# Fitting a minibinder to 6-carboxy-5,6,7,8-tetrahydropterin synthase

An exposed strand offers backbone hydrogen bonds, but water satisfies them too. A binder must replace that water while accommodating the polar and greasy groups nearby. This is the problem a 66-residue minibinder faces on 6-carboxy-5,6,7,8-tetrahydropterin synthase from Caldilineae.

Target sequence, possibly a single domain: MYTLAIRRSFIAQRLPAAGGREGGLRSHHYLAEFMLEGEGLDSNGYLVDFEDLGVQVEAVIDAFRDQTLDEIDAFAGLHPSIELFSRILCQRLDDLLYAPNVAAISIKLWEDEQAWAAYDLERA

Starting binder: MRREPPPDLPFEIEALVAQRRDGDDTIAIYRTVEGELWAVRINGDNPDEYAYQQIPPELVDRLVPQ

Modelled complex:
Amino acid sequence: MYTLAIRRSFIAQRLPAAGGREGGLRSHHYLAEFMLEGEGLDSNGYLVDFEDLGVQVEAVIDAFRDQTLDEIDAFAGLHPSIELFSRILCQRLDDLLYAPNVAAISIKLWEDEQAWAAYDLERA
Amino acid sequence: MRREPPPDLPFEIEALVAQRRDGDDTIAIYRTVEGELWAVRINGDNPDEYAYQQIPPELVDRLVPQ
Repeated sequence: MYTLAIRRSFIAQRLPAAGGREGGLRSHHYLAEFMLEGEGLDSNGYLVDFEDLGVQVEAVIDAFRDQTLDEIDAFAGLHPSIELFSRILCQRLDDLLYAPNVAAISIKLWEDEQAWAAYDLERA
Repeated sequence: MRREPPPDLPFEIEALVAQRRDGDDTIAIYRTVEGELWAVRINGDNPDEYAYQQIPPELVDRLVPQ
């Protein structure tokens, strides 16, 4: 089993959780760590090439970077909790990534260096 | 030349085997105390942004050519 991880940080805004209209929108620092696992290497000897993966992870994050998360259709009107956000980020990377040798994708997502949530996805 | 590894790597480093710059990034190859080889790519502007993967020995020269 080969393992690869990639970490990226970004800023986005959201409203506070329930009852939290006081103060309005707040900027939050997110750190996303994606973990990829697989049994085989590609034709170049990588699980996934770092540079290619970096481009795809940045493409996923760019939809959210510097945005107001409460206004993004991706959350379907739900509060953009780190639990929901981690799932959305993980599923979007799974949709975008062409790497048939990768069997699983997971994410750990920190908010403001204080709290984190994780999501694990098995690829078919 | 930056030689400090990122924090929170899932392995214990025995030695730095090779490194190079790739634009603003640094690519470093470490050998672990268990004899594994790991490649780590570190963003030069934001060192919290890094990637790592275990590699076979054959990839060392491809990642950090002489």

The binder's fourth strand pairs with target Thr3, Ala5 and Arg7. The loop before it meets target Ser9, and the helix after it rests against target Asn44, Gly45 and Tyr46.

All structures and outcomes here are computed predictions rather than measurements. Each mutant carries swaps in the binder and is compared with its parent, the incumbent, meaning the best design so far.

## 1. p.Asp48Glu

Does p.Asp48Glu improve predicted binding to the target?

Prediction: Yes, an improvement, and the mutant becomes the incumbent. In the binder's loop, Asp48 only grazes target Arg7 and Leu31. Glutamate, one methylene longer, hydrogen-bonds to target Ser9 and His29 and lies against Ser9 and Leu31. That reach apparently outweighs a nearby like charge, target Glu113, and lost contacts with target Thr3 and Leu41.

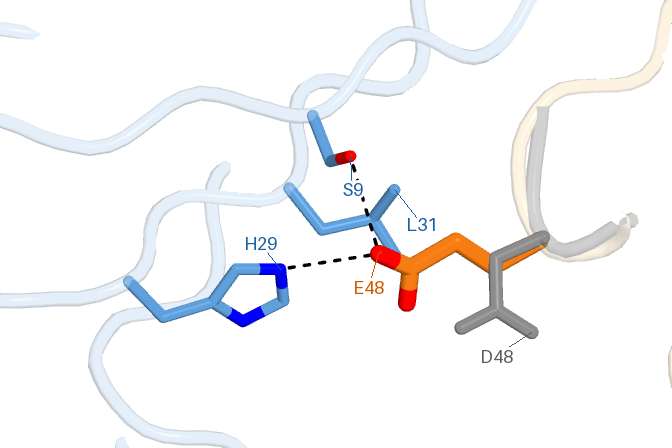
The p.Asp48Glu swap, with the old side chain gray, the new one orange, and target Ser9, His29 and Leu31 blue. Dashes in these pictures mark polar contacts in a single prediction; the text follows the consensus of the predictions, so the two can differ.

## 2. p.Tyr52Ser

If p.Tyr52Ser were adopted, would it be worth keeping?

Prediction: No, modelled binding declines sharply. Binder Tyr52, midway along the fourth strand, pairs with the backbone of target Ala5 and rests against that residue. The serine mutant cannot be placed reliably. Serine has the same backbone groups, so the missing ring probably matters.

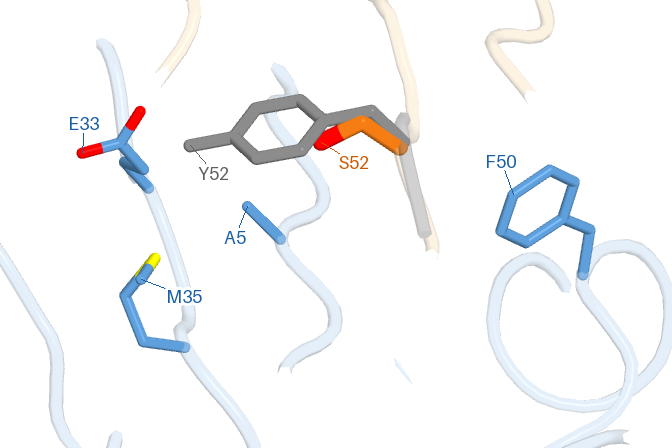
The p.Tyr52Ser swap beside target Ala5, Glu33, Met35 and Phe50.

## 3. p.Glu49Leu

Is p.Glu49Leu expected to bind less or more avidly than the incumbent?

Prediction: Less avidly. Binder loop residue Glu49 lies along target Arg7 and Arg8 and hydrogen-bonds to both the backbone and side chain of target Ser9. Leucine's side chain cannot make those bonds, which may explain why no dependable binding arrangement emerges.

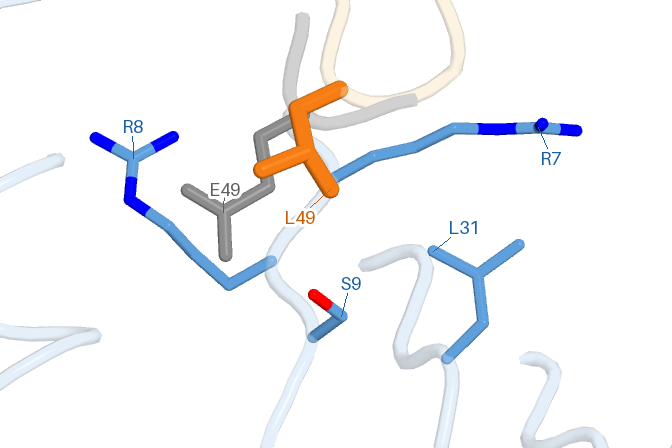
The p.Glu49Leu swap beside target Arg7, Arg8, Ser9 and Leu31.

## 4. p.Arg62Pro

Does p.Arg62Pro represent an improvement in computed binding?

Prediction: No, a regression. Binder Arg62 only brushes target Asn44 in this incumbent, yet proline leaves the complex uncertain. Proline lacks the amide hydrogen that a helix relies on, so it may distort the binder's helix.

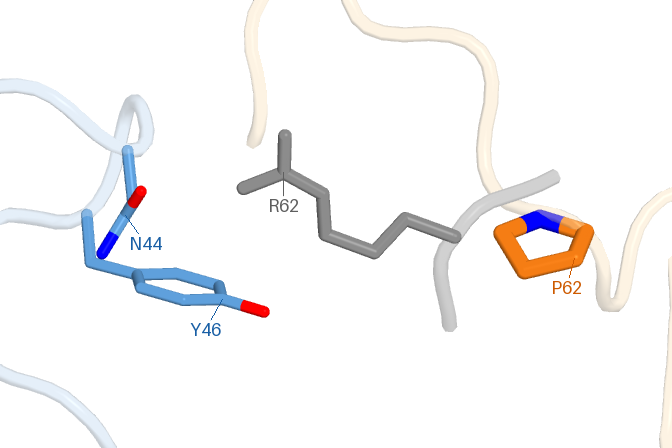
The p.Arg62Pro mutant overlaid on the earlier design's pose, beside target Asn44 and Tyr46.

## 5. p.Tyr52Met

Would p.Tyr52Met be worth keeping for binding purposes?

Prediction: No, expected binding declines. The incumbent's Tyr52 pairs with target Ala5, whereas the methionine mutant has no trustworthy placement. The setback is smaller than with serine, suggesting that a flexible, greasy chain partly substitutes for tyrosine.

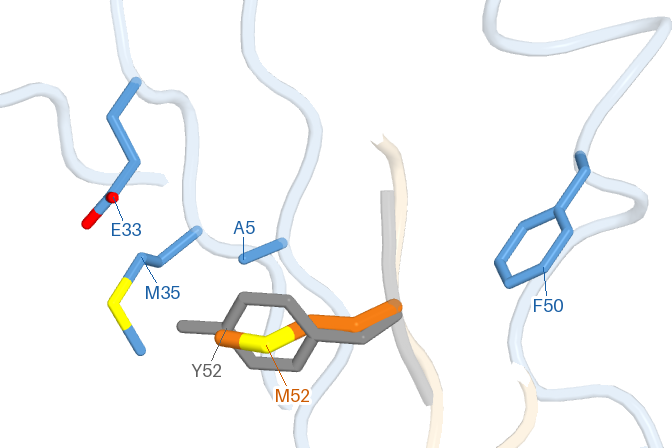
The p.Tyr52Met swap beside target Ala5, Glu33, Met35 and Phe50.

## 6. p.Leu59Val

Is p.Leu59Val predicted to bind less or more avidly than the incumbent?

Prediction: More avidly, so the swap is carried forward. At this binder helix position, both residues sit against target Gly45 and Tyr46. With valine, binder Pro56 regains target Leu41 and binder Arg62 settles against target Asn44. The shorter side chain may let its neighbours approach more closely.

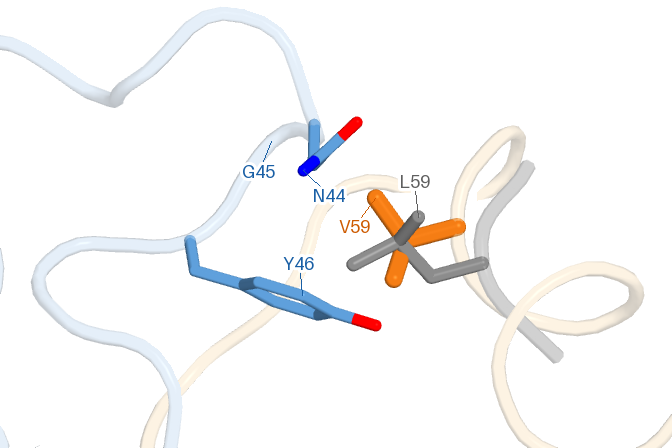
The p.Leu59Val swap beside target Asn44, Gly45 and Tyr46.

## 7. p.Glu48Lys

Does p.Glu48Lys improve modelled binding?

Prediction: No, a regression. The binder's loop loses glutamate's hydrogen bonds to target Ser9 and His29, and lysine merely skims target Arg7 and Leu31. Length alone seems insufficient, as lysine's positive tip cannot accept hydrogen bonds.

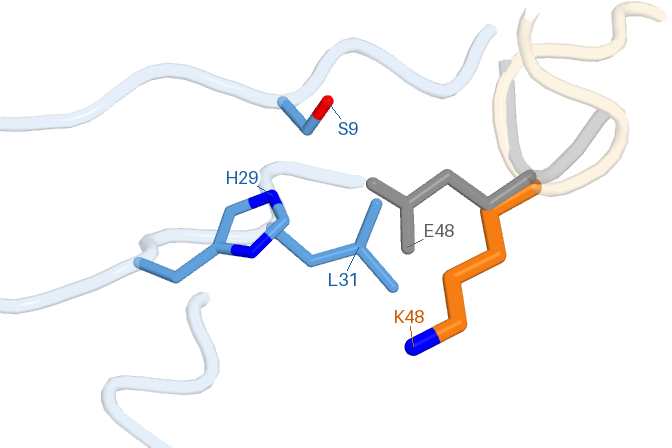
The p.Glu48Lys swap beside target Ser9, His29 and Leu31.

## 8. p.Glu48Tyr

If p.Glu48Tyr were adopted, would it deserve to stay?

Prediction: No, computed binding declines. Tyrosine preserves contact with target Leu31 but forms neither of glutamate's bonds to target Ser9 and His29. Greasy contact apparently cannot replace them.

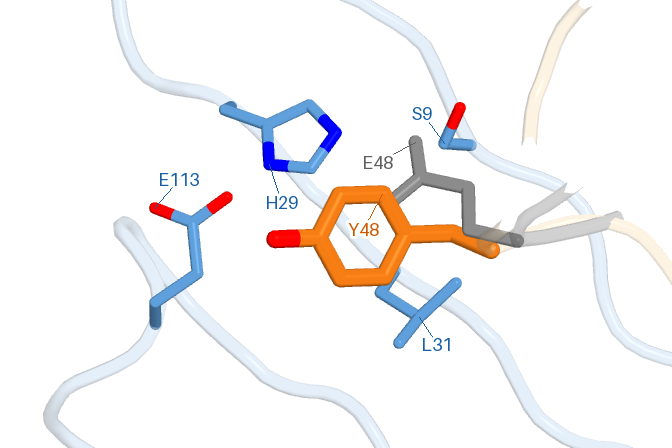
The p.Glu48Tyr swap beside target Ser9, His29, Leu31 and Glu113.

## 9. p.Tyr50Phe + p.Pro56Ile

Is p.Tyr50Phe + p.Pro56Ile expected to bind less or more avidly than the incumbent?

Prediction: More avidly, and both swaps are kept. Binder strand residue 50 loses its hydroxyl and its side-chain hydrogen bond to target Arg7, but retains backbone pairing and packing there. In the binder's following loop, Pro56 touches target Leu41 and Gly45, while Ile56 keeps only Leu41. These contacts do not explain the gain, and neither swap can be credited alone.

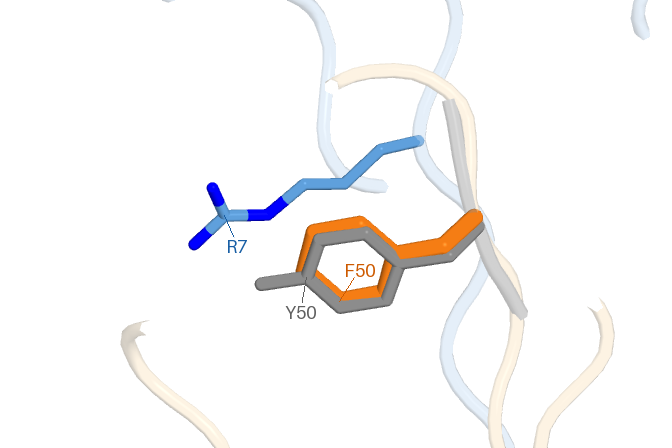
The p.Tyr50Phe swap beside target Arg7.

## 10. p.Val59Gln

Does p.Val59Gln represent an improvement in predicted binding?

Prediction: No, a large regression. Glutamine keeps valine's contacts with target Gly45 and Tyr46 and even hydrogen-bonds to the Gly45 backbone. However, binder Ile56 loses target Leu41. The new bond probably cannot repay the cost of fitting a longer, polar side chain here.

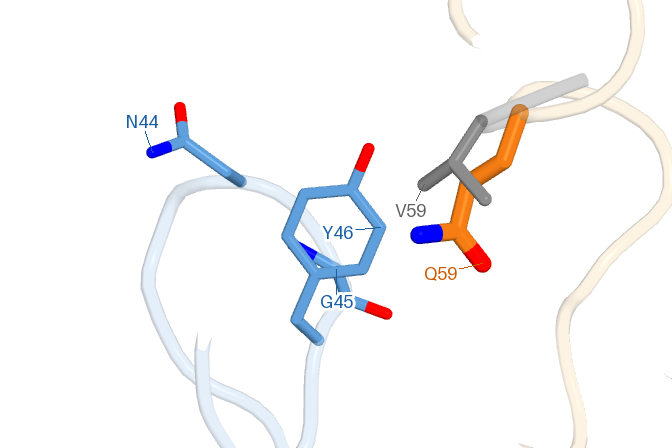
The p.Val59Gln swap beside target Asn44, Gly45 and Tyr46.

## 11. p.Glu48Asp

Would p.Glu48Asp be worth keeping?

Prediction: No, modelled binding declines. Restoring aspartate relieves the closeness to target Glu113 but forfeits the bonds to target Ser9 and His29, leaving faint contact with Arg7 and Leu31. The charge is unchanged, which points to reach as the difference.

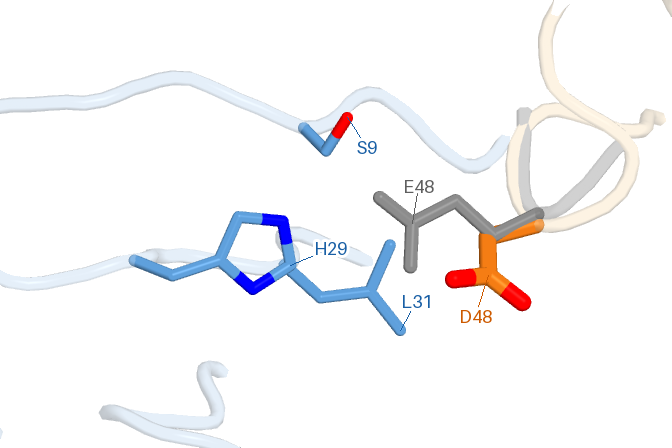
The p.Glu48Asp swap beside target Ser9, His29 and Leu31.

## 12. p.Trp38Tyr + p.Glu48Asp

Is p.Trp38Tyr + p.Glu48Asp predicted to bind less or more avidly than the incumbent?

Prediction: Far less avidly. Aspartate again gives up the bonds to target Ser9 and His29. On the binder's third strand, Trp38 grazes target Thr3, while tyrosine makes no lasting contact. Since p.Glu48Asp alone costs less, losing tryptophan probably adds harm, though so light a contact hardly explains why.

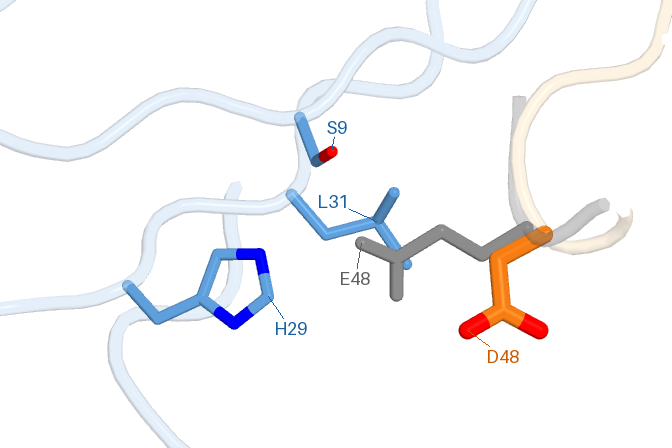
The p.Glu48Asp swap of this pair beside target Ser9, His29 and Leu31.

## 13. p.Val59Tyr

Does p.Val59Tyr improve computed binding?

Prediction: No, a large regression. Tyrosine rests on target Asn44 and Gly45 instead of Gly45 and Tyr46. Binder Gln54 loses its backbone bond to target Thr3, and binder Ile56 loses target Leu41. The bulky ring plausibly wedges this end of the interface open.

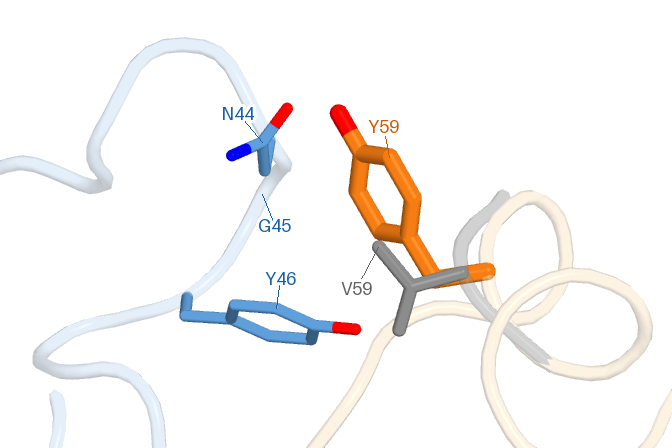
The p.Val59Tyr swap beside target Asn44, Gly45 and Tyr46.

## 14. p.Arg62Asp

If p.Arg62Asp were adopted, would it be worth keeping?

Prediction: Not especially; expected binding barely changes, and the incumbent stays. Binder Arg62 now leans on target Asn44 and hydrogen-bonds to its backbone. Aspartate only brushes target Tyr46, while binder Gln53 gains contact with that residue. Arginine's contacts seem either dispensable or offset by this gain.

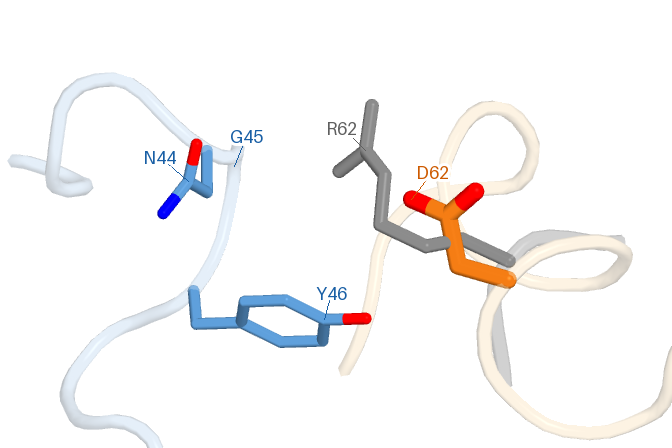
The p.Arg62Asp swap beside target Asn44, Gly45 and Tyr46.

## 15. p.Glu48Ser

Is p.Glu48Ser expected to bind less or more avidly than the incumbent?

Prediction: Less avidly. Serine makes only glancing contact with target Arg7 and Leu31. Although it can hydrogen-bond, it appears too short to reach glutamate's partners, target Ser9 and His29.

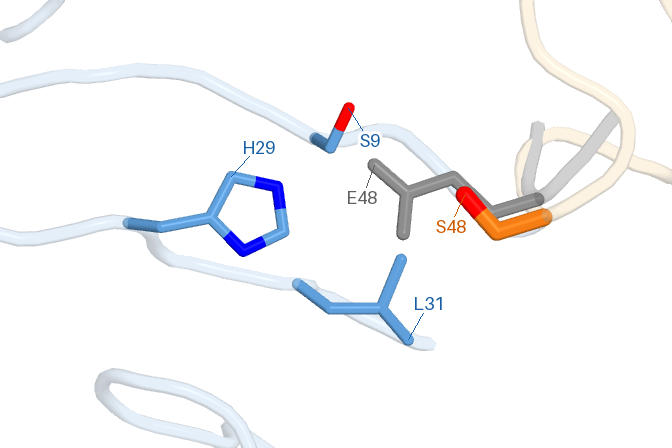
The p.Glu48Ser swap beside target Ser9, His29 and Leu31.

## 16. p.Gln54Ser

Does p.Gln54Ser represent an improvement in modelled binding?

Prediction: Yes, an improvement, and the mutant becomes the incumbent. On the binder's fourth strand, serine keeps the backbone pairing with target Thr3 and adds a side-chain bond to that same backbone. Its short hydroxyl side chain may secure the strand's end, although binder Gln53 loses its bonds to the backbones of target Leu47 and Val48.

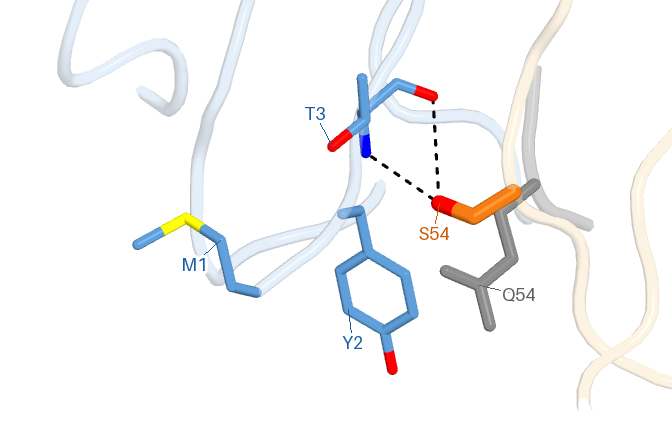
The p.Gln54Ser swap beside target Met1, Tyr2 and Thr3.

## What does this target want from a binder?

The best design combines p.Asp48Glu + p.Tyr50Phe + p.Gln54Ser + p.Pro56Ile + p.Leu59Val and is predicted to bind far better than the start.

Final binder: MRREPPPDLPFEIEALVAQRRDGDDTIAIYRTVEGELWAVRINGDNPEEFAYQSIIPEVVDRLVPQ

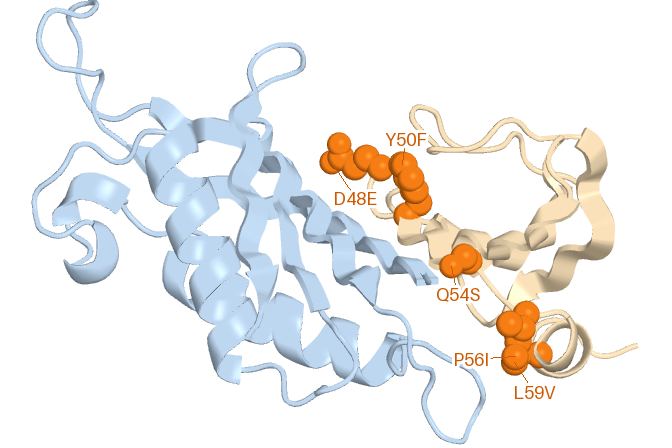
The final complex, with the target pale blue, the binder pale orange, and side chains that differ from the start as orange spheres.

The predictions favor a binder strand paired with the target through positions 50, 52 and 54. At binder position 52 they prefer tyrosine, which in the final complex lies against target Ala5, Glu33 and Met35 and hydrogen-bonds to Glu33. At binder position 54 they prefer a small hydroxyl side chain that reaches the target's backbone.

In the binder's preceding loop, they favor glutamate at both 48 and 49, the first reaching target Ser9 and His29 and the second also holding Ser9. In its helix, they favor compact, greasy valine at 59, against target Gly45 and Tyr46. Binder Phe50 and Ile56 are supported only as a pair, and binder position 62 tolerates a charge reversal.

The predictions argue against long polar or bulky aromatic residues at binder position 59, proline at 62, serine or methionine at 52, leucine at 49, and probably tyrosine at 38. At binder position 48, they disfavor side chains that lack either glutamate's reach or its carboxylate.